# Designing an antibody Fv against an Ilumatobacter monooxygenase

The target is antibiotic biosynthesis monooxygenase from Ilumatobacter sp.: MAADQPIIIIGHIDVDPADRDTVVAATADLQRSTREDEPGCLTYTIAADPADPGRIQIVEMWADAATLEAHFQHPNFAATGAAMRAVQRLGGSAMKYRVDATAQVRGPDGGATATFPEG

The starting Fv, with its heavy (H:) and light (L:) chains each numbered sequentially: VH: DVQLQESGPSLVKPSQTLSLTCSVTGDSVATGIWSWIRKFPGNRLEYMGYVILRDEADYNPSLKSRISITRDTSKNQYYLDLNSVTTEDTATYYCANFYLRYWGQGTLVTVSA VL: DIVLTQSPATLSVTPGNSVSLSCRASQSVYTNLHWYQQKSHESPRLLIKAASKRASGIPSRFSGSGSGTDFTLSINSVETEDFGMYFCQQESPTSFTFGGGTKLEIK

This is the structural model for those sequences.
């Protein structure tokens, strides 16, 4: 299959608020390397949620399933896991979404729309 | 610029613990990922492991029962402890960052009676 | 463990000529393969990361290529400062391993 639809990952990890910023900071170089060095990485962010002091938000976009699988075999993924294991995890989840359509949120006239144009 | 410098004894007796220090300048030990590597006589390089925040670490399986890598963020240093050494642990020991871009100068440690 | 086999073990070259050094992995490492130079009495120096990306400060005469199991470091117009050992290195989730090295020496 040429199943080369992008994959989006949206997730979060919950930690003690006292640990959150330290954990996020420890991933900064890993995030940079993932963006720069891993083929197919279109978006990669691990960030503190400003509205929830214990929450780390995770947003990723990969060109296809093959590039995401290669990421799971990369030392950046393993070391990010090590950073998260350094503190007590209180909760979390991550979902993956296969993209079948992409459109700008704002159309040519600058207006926001939830409508996708016909292909 | 990031700079790393190894320090510690050059001679260790068998069965003792080999303990080395890496002093880091130009970056924070607290937020980085820090590695130890060794080079045996005969030019064979071996990755030993790394440490990240809260002393969370990942070790070469061949060393896992004997190795500890830890940090002291107040001194901006991190450490290698290798227990129960034998003459086969004679090597030049390097500290380096996780991506092996910045290396210390290396320190030769000889294990002999 | 993933074994990295470097060839040739020794490569003699006249300065000004170009060379290619080979690294073969026992199983796919995708593009997570890095190249280092080590001169006598010096620490290793990162040359190429992620198979093909030159590290900051590395001259453009160094280039890397390959993916999966077969990787090449190319040095265009070798200079006298380039002689020394060259190592490849891979970082899988289960192990980090180095190749045995190629010695680049003056012909």
């Amino acid at each position: 299959m040429a199943a080369d639809q992008p994959i989006i990952i949206i997730g979060h990890i919950d930690v003690d608020p006292a640990d959150r910023d330290t954990v996020v900071a420890a991933t900064a170089d890993l995030q940079r390397s993932t963006r720069e060095d891993e083929p197919g990485c279109l978006t990669y962010t691990i960030a503190a949620d400003p509205a929830d002091p214990g929450r780390i938000q995770i947003v990723e976009m990969w060109a296809d399933a093959a590039t995401l699988e290669a990421h799971f075999q990369h030392p950046n993924f393993a070391a990010t896991g090590a950073a998260m294991r350094a503190v007590q995890r209180l909760g979390g989840s991550a979902m993956k979404y296969r993209v079948d359509a992409t459109a700008q949120v704002r159309g040519p006239d600058g207006g926001a729309t939830a409508t996708f144009p016909e292909g | 610029d990031v700079q790393l410098q190894e320090s510690g004894p050059s001679l260790v007796k068998p069965s003792q613990t080999l303990s080395l220090t890496c002093s880091v300048t130009g970056d924070s030990v607290a937020t980085g990922i820090w590695s130890w590597i060794r080079k045996f006589p005969g030019n064979r390089l071996e990755y030993m492991g790394y440490v990240i925040l809260r002393d969370e670490a990942d070790y070469n399986p061949s060393l896992k029962s004997r190795i500890s890598i830890t940090r002291d963020t107040s001194k901006n240093q991190y450490y290698l402890d290798l227990n129960s050494v034998t003459t086969e642990d004679t090597a030049t020991y390097y500290c380096a960052n996780f991506y092996l871009r910045y290396w210390g100068q290396g320190t030769l440690v000889t294990v002999s009676a | 463990d993933i074994v990295l086999t470097q060839s040739p073990a020794t490569l003699s070259v006249t300065p000004g000529n170009s060379v290619s050094l080979s690294c073969r992995a026992s199983q796919s490492v995708y593009t997570n393969l890095h190249w280092y130079q080590q001169k006598s009495h010096e620490s290793p120096r990162l040359l190429i990361k992620a198979a093909s990306k030159r590290a900051s400060g590395i001259p453009s005469r160094f280039s890397g290529s390959g993916s999966g199991t077969d990787f090449t470091l190319s040095i265009n117009s070798v200079e006298t400062e380039d002689f020394g050992m060259y190592f490849c290195q891979q970082e899988s989730p289960t192990s980090f391993t180095f190749g045995g090295g190629t010695k680049l020496e003056i012909k």

All structures and binding effects described here are computed, not measured.

## CDR-L3 and the target around Pro75

L:Glu91 rests against target Pro75. What does the mutation L:E91M do to the starting design?

Prediction: The mutant comes out ahead and becomes the best design so far. Methionine keeps the contact with Pro75. A proline ring offers nothing to pair with a charge, so a flexible, nonpolar side chain is probably the more comfortable neighbor.

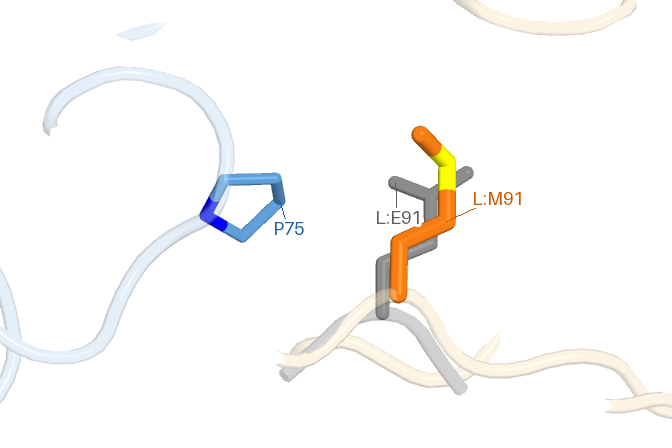
L:E91M beside target Pro75, with the old side chain in gray, the new one in orange and target residues in blue. The close-ups each come from a single predicted structure, whose polar contacts are dashed; a bond that most other predictions lack is treated as absent in the text.

L:Pro93 lies against target Gln73. How does adding L:P93A compare with the best design so far?

Prediction: It outperforms that design in silico and is carried forward. Alanine still touches Gln73, and their backbones now form a hydrogen bond. Removing the proline ring frees a backbone NH and relaxes the loop while keeping the residue small, which may ease the fit.

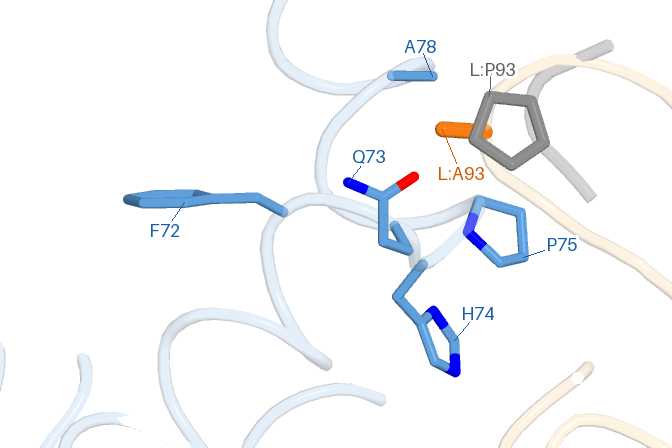
L:P93A with target Phe72, Gln73, His74, Pro75 and Ala78.

L:Phe96 also contacts target Pro75. What happens with L:F96R?

Prediction: The mutation is predicted to boost binding and joins L:E91M and L:P93A in the best design so far. Arginine stays against Pro75. Elsewhere, H:Asp58 gains a salt bridge to target Arg85, and H:Tyr99 trades its hydrogen bond to target Asn76 for one to the backbone of target Asp29. The benefit may therefore come from a slight resettling of the whole interface.

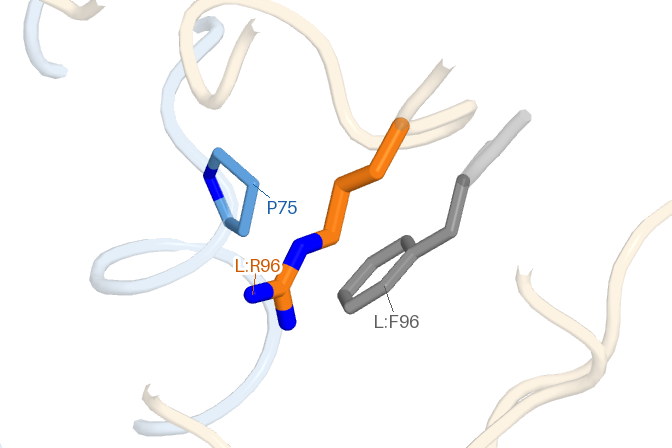
L:F96R beside target Pro75.

## Contacts in CDR-H2, CDR-L1 and CDR-L3

In CDR-H2, H:Tyr50 sits against target Ala79. What is the effect of H:Y50L?

Prediction: The mutant falls far behind the best design so far and is dropped. Leucine makes no lasting contact with the target, and H:Glu56 loses its packing against target Ala82 and Arg85. An alanine barely protrudes from its helix, so it probably takes the reach of an aromatic ring to cover it.

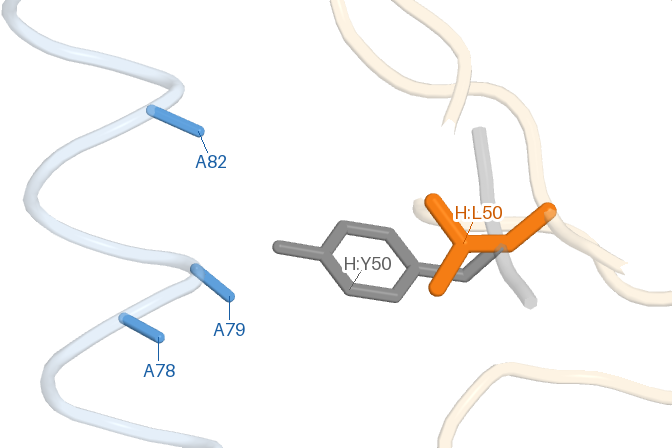
L:Y50L's heavy-chain site is shown with target Ala78, Ala79 and Ala82.

L:Tyr30, in CDR-L1, leans on target Ala70. How does L:Y30D fare?

Prediction: It is predicted to bind much worse and is not kept. Aspartate only grazes Ala70, and the distant salt bridge between H:Asp58 and target Arg85 disappears. A short, charged side chain is likely a poor cover for this nonpolar spot, especially on a target already rich in acidic residues.

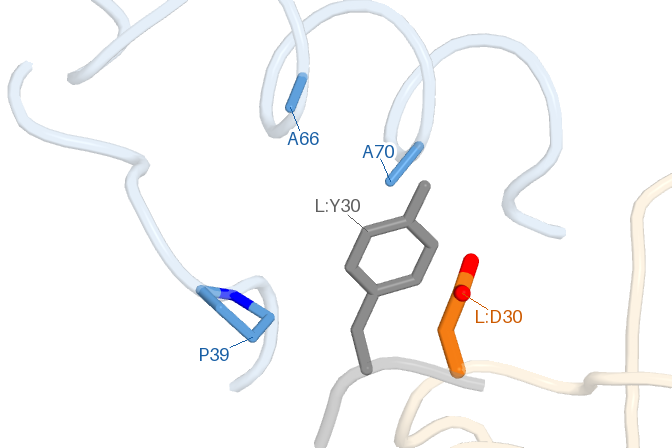
L:Y30D with target Pro39, Ala66 and Ala70.

L:Ser92, in CDR-L3, only brushes target Gln73, His74 and Pro75. What follows from L:S92P?

Prediction: The mutant underperforms badly in silico and is set aside. Proline makes similarly faint contact with Gln73 and Pro75, but H:Tyr99 loses its hydrogen bonds to the backbone of target Asp29 and Leu30. The local contacts explain little, though proline may distort the loop enough to shift the whole Fv.

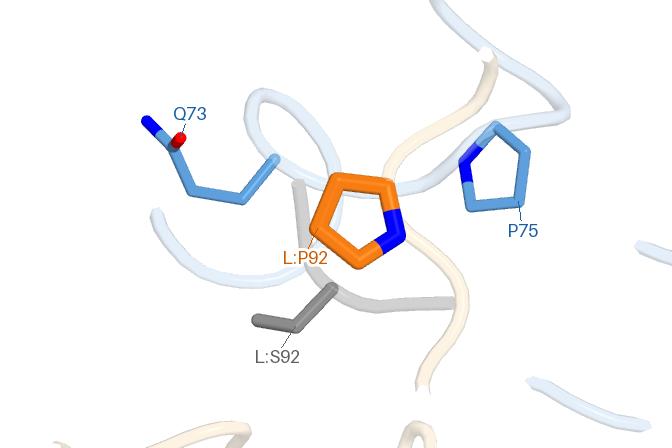
L:S92P with target Gln73 and Pro75, the previous binder overlaid on the new pose.

## The heavy chain and the helix bearing target Leu30

H:Tyr99, in CDR-H3, nestles against target Asp29, Leu30 and Ser33 and hydrogen-bonds to the backbone of Asp29 and Leu30. What does H:Y99M do?

Prediction: It is predicted to diminish binding sharply, so tyrosine stays. Methionine still touches Leu30 and Ser33, but the hydrogen bonds are gone. Nonpolar contact alone seems unable to replace a ring tipped with a hydroxyl.

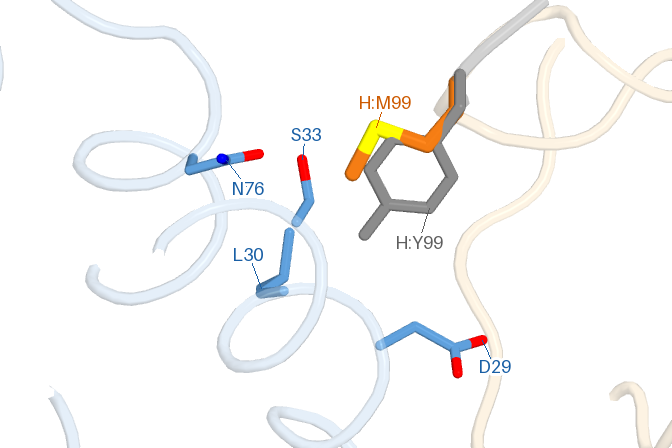
H:Y99M with target Asp29, Leu30, Ser33 and Asn76.

From CDR-H1, H:Ile33 also contacts target Leu30. How does H:I33Q compare?

Prediction: This mutant comes out far behind and is discarded. The complex can no longer be modelled with confidence, so no new contacts can be described. Plausibly, a polar amide disrupts the hydrophobic pairing of isoleucine and leucine.

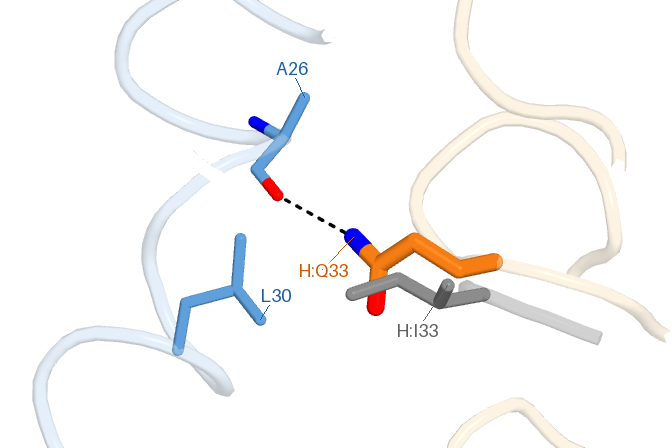
H:I33Q with target Ala26 and Leu30.

H:Leu53, in CDR-H2, sits among target Thr22, Val23, Ala26 and Ala86. What comes of H:L53A?

Prediction: Binding is predicted to be far worse, and leucine is retained. Alanine scarcely reaches Ala26 and Ala86, and H:Tyr50 loses its contact with target Ala79. Leucine appears to fill a largely nonpolar groove between two helices, which a methyl group cannot span.

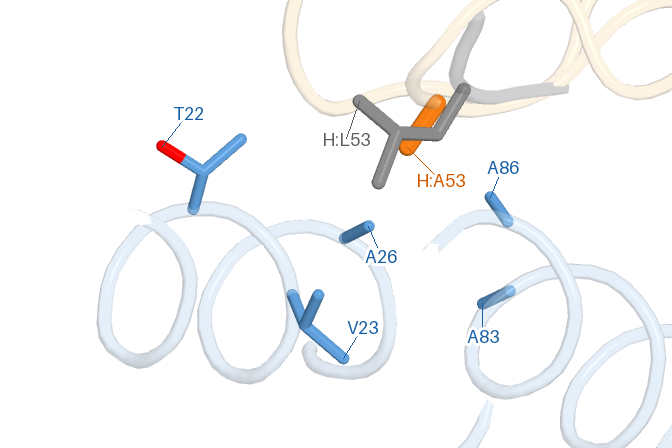
H:L53A with target Thr22, Val23, Ala26, Ala83 and Ala86.

What if H:Tyr99, with its packing and hydrogen bonds along target Asp29, Leu30 and Ser33, is replaced through H:Y99L?

Prediction: The mutant underperforms the best design so far by a wide margin and is not adopted. Leucine merely skims target Ser33 and Asn76, while H:Tyr50, H:Ile52 and H:Leu53 also lose contacts. Together with the methionine result, this suggests a need for tyrosine's ring, its hydroxyl or both.

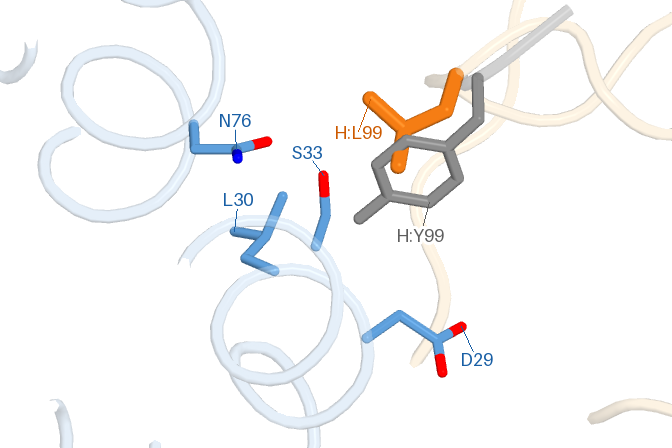
H:Y99L with target Asp29, Leu30, Ser33 and Asn76.

## CDR-L3 along target Gln73, His74 and Pro75

In the best design so far, L:Met91 lies against target His74 and Pro75, and its backbone hydrogen-bonds to His74. What is the effect of L:M91K?

Prediction: The mutation is predicted to diminish binding greatly, so methionine remains. Lysine keeps only the Pro75 contact, and L:Arg96 loses its own contact with that proline. Lysine is about as long and flexible as methionine, which points to its charge, placed near L:Arg96, as the likely problem.

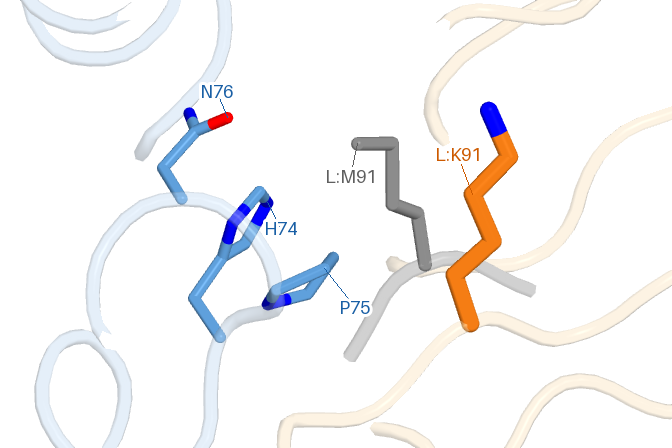
L:M91K with target His74, Pro75 and Asn76.

L:Ala93 now makes only faint contact with target Gln73 and Pro75. What happens with L:A93F?

Prediction: It lands far behind in the prediction and is left out. Phenylalanine does touch target Gln73, Phe77 and Ala78, and it forms a backbone hydrogen bond with Gln73. However, the heavy chain loses contacts with target Ala26 and Arg85. The bulky ring may tilt the Fv, gaining local contact at the expense of the overall fit.

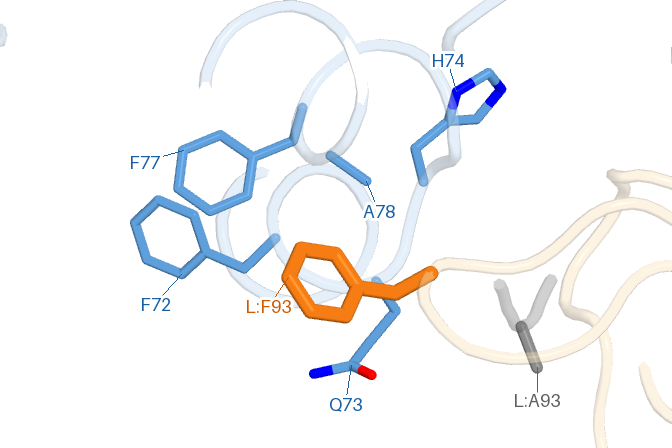
L:A93F with target Phe72, Gln73, His74, Phe77 and Ala78, the previous binder overlaid on the new pose.

## CDR-H2 and CDR-L3 along target residues 74 to 86

H:Ala57, in CDR-H2, is just within reach of target Arg85. How does H:A57F fare?

Prediction: The mutant is predicted to bind worse and is not carried forward. The ring settles on target Ala82, but H:Glu56 loses that same contact, and H:Leu53 and H:Arg54 pull away from target Thr22 and Ala86, respectively. The added bulk seems to displace its neighbors.

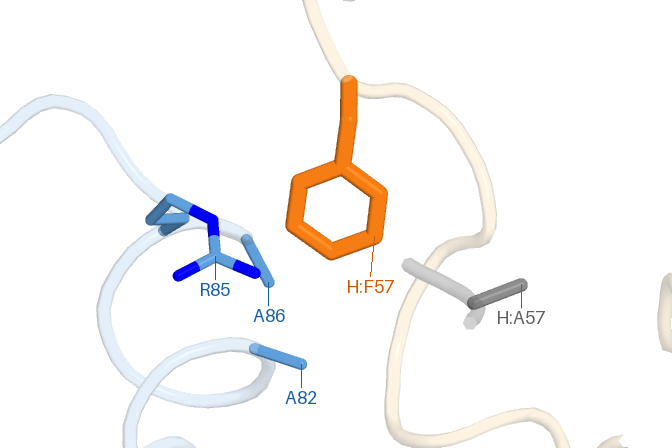
H:A57F with target Ala82, Arg85 and Ala86, the previous binder overlaid on the new pose.

What does H:L53S do where H:Leu53 meets target Thr22, Val23, Ala26 and Ala86?

Prediction: It underperforms in silico, and leucine again stays. Serine makes only glancing contact with target Ala26, Ala83 and Ala86, and the salt bridge from H:Asp58 to target Arg85 is lost. Like alanine, serine is probably too small for the groove. The contacts do not explain why it costs less than alanine.

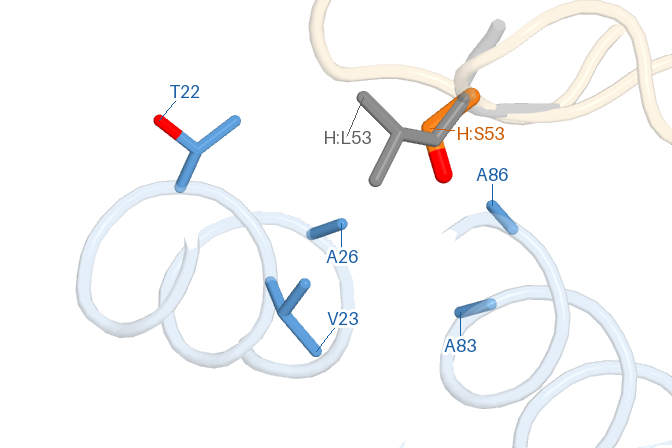
H:L53S with target Thr22, Val23, Ala26, Ala83 and Ala86.

L:Arg96 rests on target Pro75. How does L:R96V compare with the best design so far?

Prediction: Valine comes out behind and is not kept. It has no sustained contact with the target, and the links that arrived with arginine, from H:Asp58 to target Arg85 and from H:Tyr99 to the backbone of target Asp29, both vanish. Phenylalanine and arginine each reach Pro75, whereas valine is probably too short.

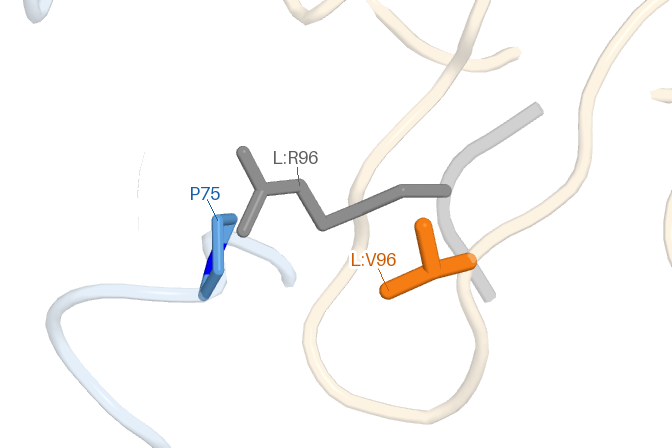
L:R96V beside target Pro75.

L:Met91 engages target His74 and Pro75. What is the result of L:M91E, which restores the starting residue?

Prediction: The reversion is predicted to diminish binding, so methionine is retained. Glutamate touches Pro75 but loses the packing and backbone hydrogen bond with His74. With both glutamate and lysine trailing methionine, the site appears to prefer an uncharged side chain.

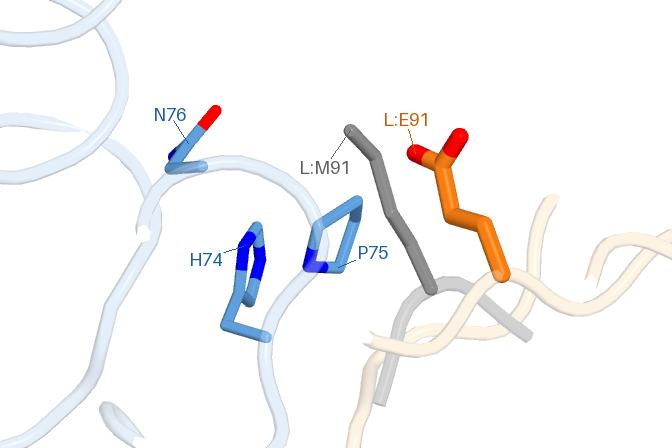
L:M91E with target His74, Pro75 and Asn76.

## What this target wants from a binder

The best design overall carries L:E91M/L:P93A/L:F96R. It is predicted to bind far better than the starting Fv, and its interface is modelled with confidence.

Its sequence is: VH: DVQLQESGPSLVKPSQTLSLTCSVTGDSVATGIWSWIRKFPGNRLEYMGYVILRDEADYNPSLKSRISITRDTSKNQYYLDLNSVTTEDTATYYCANFYLRYWGQGTLVTVSA VL: DIVLTQSPATLSVTPGNSVSLSCRASQSVYTNLHWYQQKSHESPRLLIKAASKRASGIPSRFSGSGSGTDFTLSINSVETEDFGMYFCQQMSATSRTFGGGTKLEIK

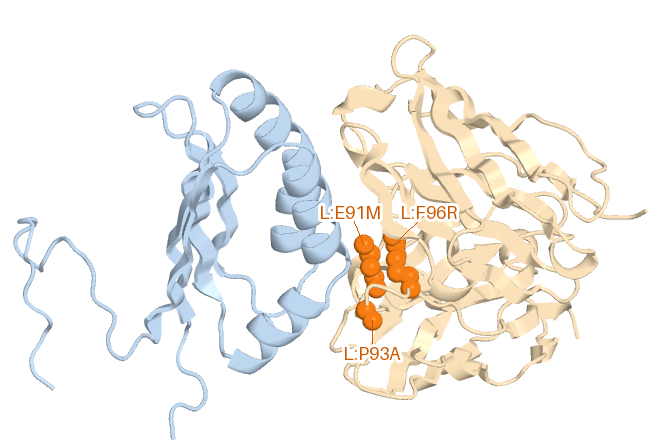
The final complex, with the target in pale blue, the binder in pale orange and the side chains that differ from the start as orange spheres.

The predictions favor sizable nonpolar or aromatic side chains on the target's helices: H:Ile33 on target Leu30, H:Tyr50 on target Ala79, H:Leu53 in the groove by target Val23 and Ala86, and L:Tyr30 on target Ala70. H:Tyr99 supplies both packing and backbone hydrogen bonds at target Asp29 and Leu30. Around target Pro75, they favor uncharged methionine at L:91, small alanine at L:93 and long arginine at L:96.

H:Ile52 and H:Phe98 add nonpolar contact. Salt bridges join H:Arg54 to target Asp19, H:Glu56 and H:Asp58 to target Arg85, and L:Lys49 to target Glu36 and Asp37. None of these binder positions was mutated, so their importance is inferred from the model alone.

The predictions disfavor shortening the side chains that reach the target, placing a charge at L:91 or a polar amide at H:33, introducing proline at L:92 or keeping it at L:93, and adding bulky rings at L:93 or H:57. A new contact is not expected to help if it unseats the rest of the interface.